# Antibody mutations against L-rhamnose mutarotase

The target was L-rhamnose mutarotase from an Acidobacteriota bacterium: MRQAFILTIRPGMEERYRETHRAVWPELIVEASRAGIRNHSSFVNGRTVFVYVEADNIDEANEKLMQVPIKLRWNKFMEDILEPGSTPLEEVFHMD

The starting Fv, numbered sequentially along its heavy (H:) and light (L:) chains, was: VH: QVQLLESGAVLARPGTSVKISCKASGFDITLFLMHWVKQRPGQGLEWIGGNYLGNGMTMYDPKFQGRVTITADTSTSTVFMELSSLRSEDTAVYYCARRDDSALDYWGQGTLVTVSS VL: DIQMTQSPSSLSASVGDRVTITCKASQDIVELLSWYQQKPEKAPKSLIYYADELKDGVPSRFSGSGSGTDYTLTISSLQPEDFATYYCLQSKSTPATFGGGTKVEIK

Computed backbone of the complex, before any changes:
């Protein structure tokens, strides 16, 4: 299963967002993988972030990950960098 | 019960290699970061590297660049560290450890490697 | 690399004393810091994770605090079994880095 969504970077935080994602916390990567997340990519244009993720069960993986302490700490760490909320994207085409 | 059992002490000559094993029981090694830590006699702790089998992630301290290789055998629940081109300063105890919640929560008993000519 | 400066390198204390050990990081480590106790010829034992979370089975006289670059381990009333060497570890960035250690001795 695939999921995509948009995040918005707070004004002036564009480089800070890039800096933090060049060195994502190793424990966060491990916990995301344990929850079933595969192929996580973040793409940036200006203040807009496009996130793409894969999992066998996206809803289940997201539920597990939102209960993991390192993810909650990451989300808090990102509060000064990202505007709250996300915009889900509809998948309209897929090719293997 | 979570346990990490390391291989026995090694006496090695300079320029050779050593491969240390760390057999895990009580957990699935594919679900955790497994780390290696060095301690020279009378000295502090030094992180070497680690691996996570779930996505194939491997991490090394650049200080050991090119001389350390961390591998695993999931069928035996065992992690390995191989250190090559041994020098006298490689004489140390080598610990394996499991990482969880950003801490090394379980440690092996340590493997003494002695490098002498 | 993130450098961890631990102080003091050693201290002498009596049973019942309050002991404070500090670790300073060269950059913000976002509370991704853990504390370890090591007795001679033994593997380290974890005490604290996420800067202030006490590991199960660790006596409540141990506590951790701090944020950003400055972290502290406190032993509120030192006991005979607490004479050991203590280390901090940052795990925010690769390579993970230990502090230099603090040897706590009987005085």

All structures and binding effects described here were computed, and none was measured in an experiment.

## L:L32M

L:Leu32, in CDR-L1, packed against target Trp25 and Ile70. With L:L32M, predicted binding came out weaker than for the incumbent, the best design so far. Methionine kept both contacts, and L:Glu31 gained a salt bridge to target Arg73. The contacts did not explain the loss, though branched leucine may have fitted better.

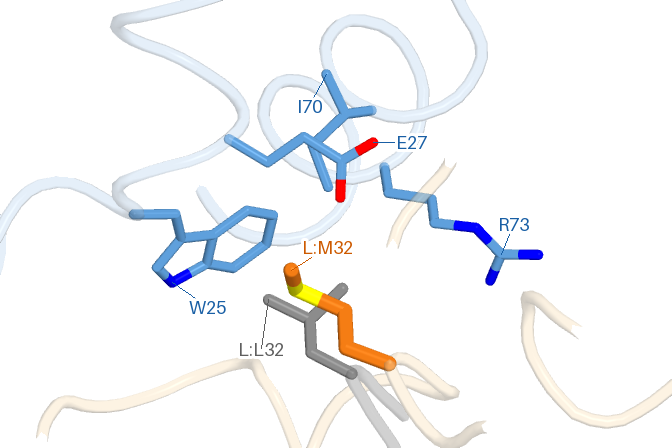
L:L32M with target Trp25, Glu27, Ile70 and Arg73, showing the old side chain in gray, the new in orange and the target in blue. The close-ups each come from a single predicted structure, whose polar contacts are dashed; only those that persist from model to model count as bonds in the text.

## H:F32N

H:Phe32, in CDR-H1, only grazed target Arg34. For H:F32N, the prediction was that binding held. Asparagine made equally little contact, suggesting that the ring had contributed little. The mutation was not kept.

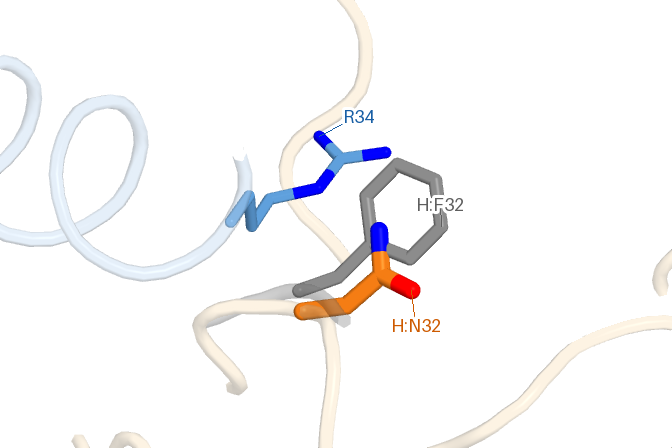
H:F32N with target Arg34.

## H:D101N

H:Asp101, in CDR-H3, placed its negative charge near target Glu27. As a result of H:D101N, predicted affinity stayed about level. Asparagine removed the like-charge pairing and made a backbone hydrogen bond with Glu27, while H:Leu33 reached target Pro26. The repulsion had probably cost little, and aspartate stayed.

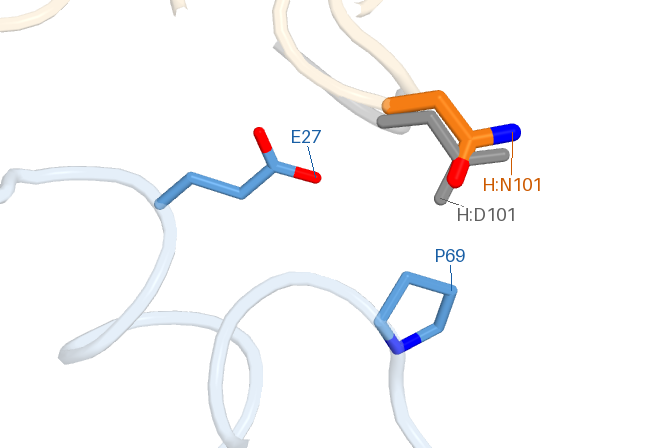
H:D101N with target Glu27 and Pro69.

## L:S91E

L:Ser91, in CDR-L3, lay at the fringe of target Pro26. With L:S91E, modelled binding was about equal to the incumbent's. Glutamate also scarcely reached Pro26. H:Arg99 packed against target Glu27 and two like-charge pairings in CDR-H3 disappeared, apparently without net benefit. Serine was retained.

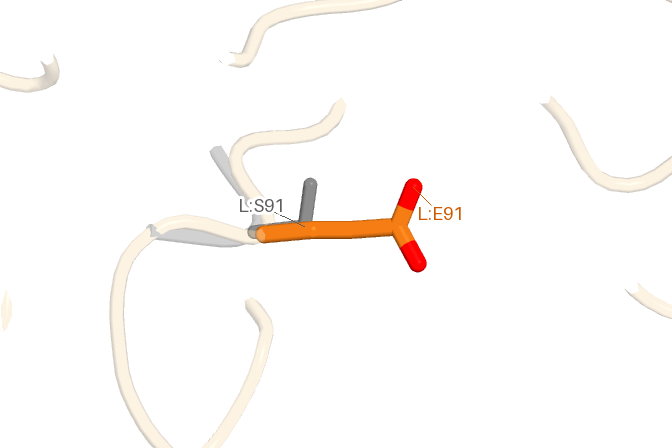
L:S91E, with no target residue near enough to be drawn.

## H:L31D and L:K92M

H:Leu31, in CDR-H1, made a backbone hydrogen bond to target Arg34, and L:Lys92, in CDR-L3, packed against target Trp25. When H:L31D and L:K92M were combined, predicted binding improved, and this mutant became the incumbent.

Both contacts persisted, H:Leu33 reached target Pro26, and L:Glu31 paired with target Arg73. Aspartate may have complemented the positive Arg34, and methionine may have offered Trp25 a nonpolar surface without lysine's charge. Neither mutation was tested alone, so neither could be credited.

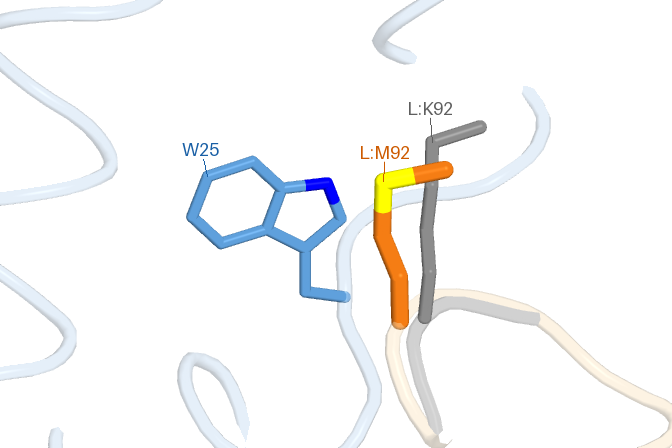
L:K92M with target Trp25.

## L:M92V

The newly installed L:Met92 rested on target Trp25. As a result of L:M92V, predicted affinity decreased, so methionine stayed. Valine still touched Trp25, but H:Met57 left target Ile29 and L:Tyr50 lost a hydrogen bond to target Glu27. The shorter side chain may have shifted how this particular antibody sat.

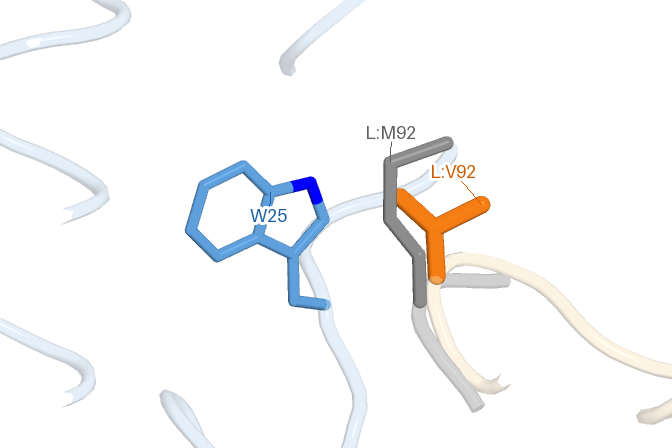
L:M92V with target Trp25.

## L:S91F

L:Ser91 still made only glancing contact with target Pro26. With L:S91F, computed binding came out stronger than for the incumbent, and the mutation was carried forward.

Phenylalanine packed against Pro26, which neither serine nor glutamate had done. Aromatic rings pair well with proline, and this probably outweighed the packing lost between H:Leu33 and Pro26 and between H:Met57 and target Ile29. H:Asp100 also moved away from target Glu31.

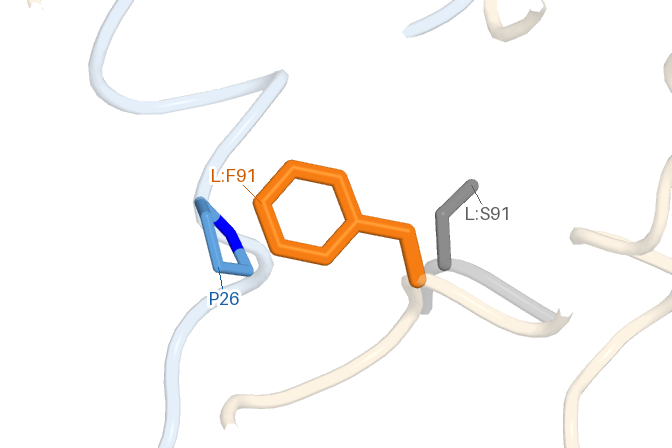
L:S91F with target Pro26.

## L:S93A

L:Ser93, in CDR-L3, brushed target Pro26. After L:S93A, binding was predicted to hold. Alanine remained just as peripheral, so the hydroxyl seemed dispensable. The incumbent stood.

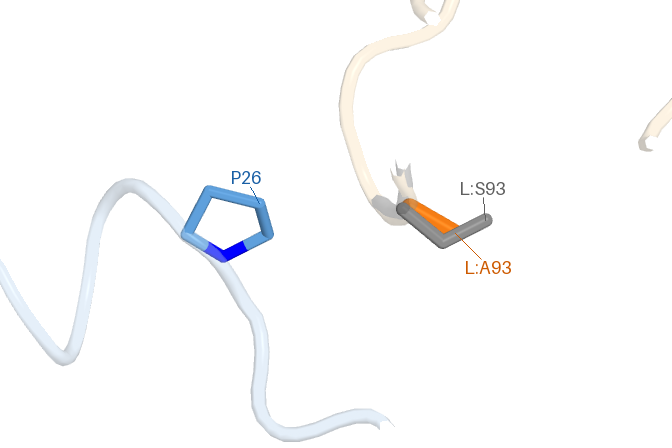
L:S93A with target Pro26.

## L:M92W

L:Met92 lay against target Trp25. As a result of L:M92W, predicted affinity fell sharply, and the mutant was dropped.

Tryptophan reached both Trp25 and target Phe77, and the heavy chain gained some packing. However, L:Leu32 lost target Ile70, L:Tyr50 lost target Pro69, and H:Ser102 lost its hydrogen bond to target Glu27. The bulky ring probably displaced its neighbors, showing how added contacts can accompany a poorer fit.

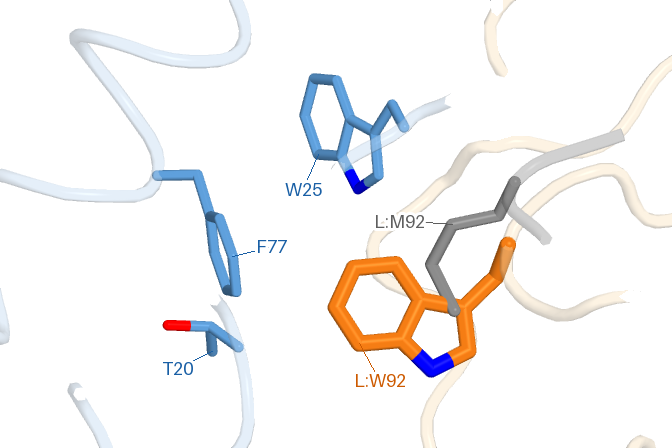
L:M92W with target Thr20, Trp25 and Phe77.

## H:D101M

In this incumbent, H:Asp101 hardly contacted target Glu27. With H:D101M, predicted binding came out about the same. Methionine only skimmed Glu27 and target Pro69, apparently finding no surface to bury. Aspartate was kept.

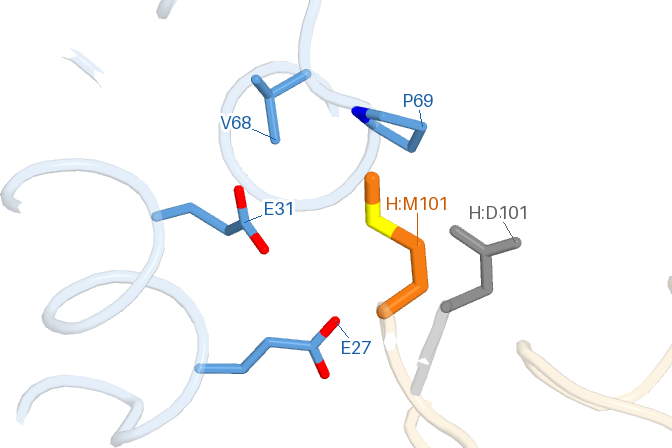
H:D101M with target Glu27, Glu31, Val68 and Pro69.

## H:R99Y

H:Arg99, in CDR-H3, formed a salt bridge with target Glu27. For H:R99Y, modelled binding held, and the incumbent remained.

Tyrosine hydrogen-bonded to Glu27 and packed against it, while H:Ser102 lost its bond there. H:Asp100 gained a salt bridge to target Arg34, but it and H:Asp101 approached target glutamates. These changes may have cancelled out, and the original salt bridge appeared replaceable.

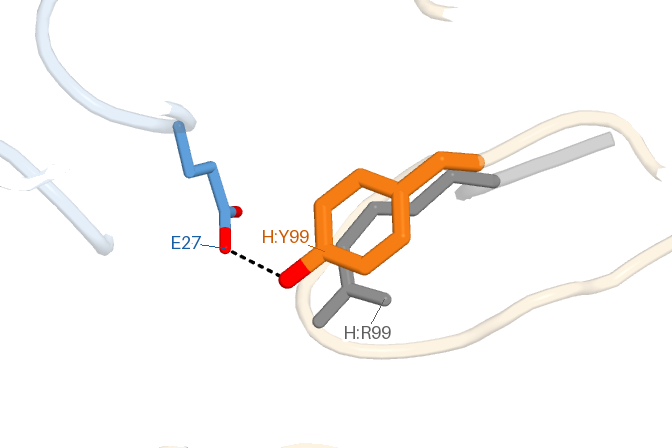
H:R99Y with target Glu27.

## H:R99S

H:Arg99 was still paired with target Glu27. As a result of H:R99S, predicted affinity increased, making this mutant the incumbent.

Serine hydrogen-bonded to Glu27, although H:Ser102 lost its own bond. H:Asp31 packed against target Arg34, H:Tyr52 hydrogen-bonded to target Ser33, and H:Met57 regained target Ile29. Since tyrosine had also removed the charge without a gain, serine's small size probably mattered, letting the heavy chain settle against the helix.

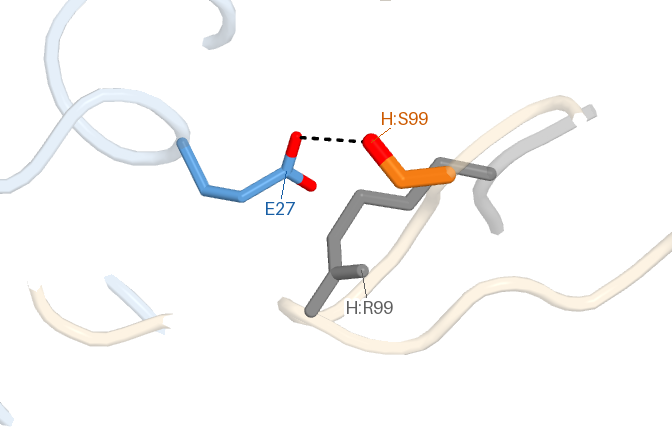
H:R99S with target Glu27.

## L:M92V

L:Met92 still contacted target Trp25, now in an antibody carrying L:Phe91 and H:Ser99. With L:M92V, predicted binding came out about equal to the incumbent's. Valine kept Trp25, and this time no contacts were lost elsewhere. The intervening mutations may have steadied the interface, illustrating that a mutation's effect can depend on its background. Methionine was retained.

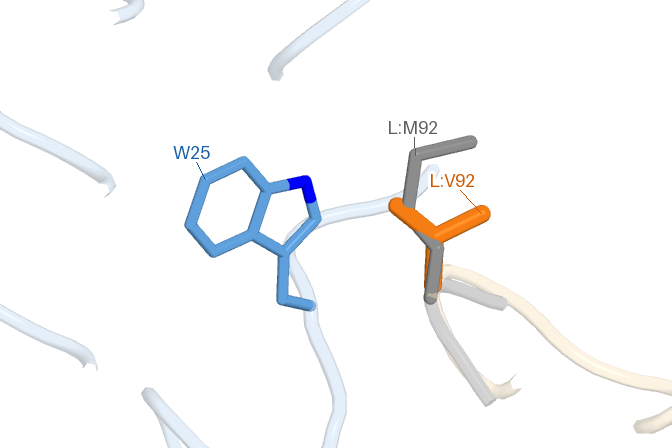
L:M92V with target Trp25.

## H:L33F

H:Leu33, in CDR-H1, packed against target Pro26 and Val30. Following H:L33F, computed binding held. Phenylalanine covered the same residues while H:Met59 lost Pro26, so the larger ring may simply have replaced a neighbor's contribution. Leucine stayed.

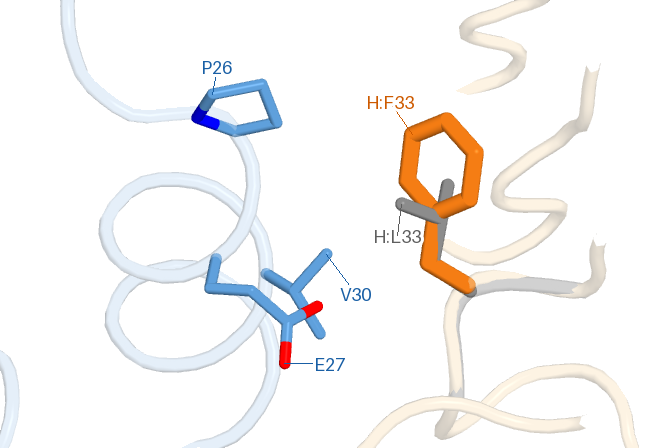
H:L33F with target Pro26, Glu27 and Val30.

## H:D100T and L:T94R

H:Asp100, in CDR-H3, sat near the like charges of target Glu27 and Glu31, while L:Thr94, in CDR-L3, grazed target Pro26. As a result of H:D100T and L:T94R together, predicted affinity was essentially unchanged. Threonine removed the charge pairings but scarcely met Glu27, and arginine stayed marginal to Pro26. Both effects may have been small, or they may have offset each other. Neither mutation was kept.

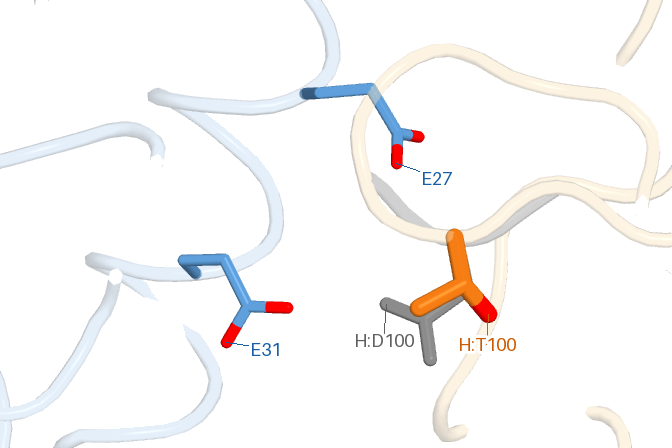
H:D100T with target Glu27 and Glu31.

## The resulting design

The best design carried H:L31D, H:R99S, L:S91F and L:K92M. It was predicted to bind far better than the start, with a confidently modelled interface.

Its sequence was: VH: QVQLLESGAVLARPGTSVKISCKASGFDITDFLMHWVKQRPGQGLEWIGGNYLGNGMTMYDPKFQGRVTITADTSTSTVFMELSSLRSEDTAVYYCARSDDSALDYWGQGTLVTVSS VL: DIQMTQSPSSLSASVGDRVTITCKASQDIVELLSWYQQKPEKAPKSLIYYADELKDGVPSRFSGSGSGTDYTLTISSLQPEDFATYYCLQFMSTPATFGGGTKVEIK

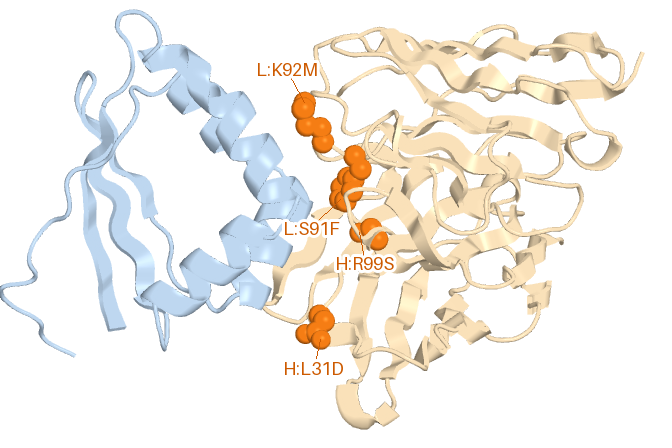
The final complex, with the target in pale blue, the binder in pale orange and the mutated side chains as orange spheres.

## What the predictions favored

The predictions favored nonpolar cover for target Trp25, Ile70 and Phe77, supplied by L:Val30, L:Leu32 and L:Met92, with L:Tyr50 spanning target Pro69, Ile70 and Arg73. Target Pro26 suited an aromatic ring at L:91, alongside H:Leu33 and H:Met59.

Along the target helix, Glu27 was best served by a small hydrogen-bonding side chain at H:99, supported by backbone hydrogen bonds involving H:101 and H:102. H:Met57 covered Ile29, H:Tyr52 engaged Val30 and Ser33, and H:Asp31 met Arg34, though its separate benefit was untested.

The predictions argued against tryptophan at L:92 above all, and against methionine at L:32. Valine at L:92 was at best neutral. Removing the negative charges at H:100 or H:101, or changing residues that merely grazed the target without creating real packing, brought no predicted gain.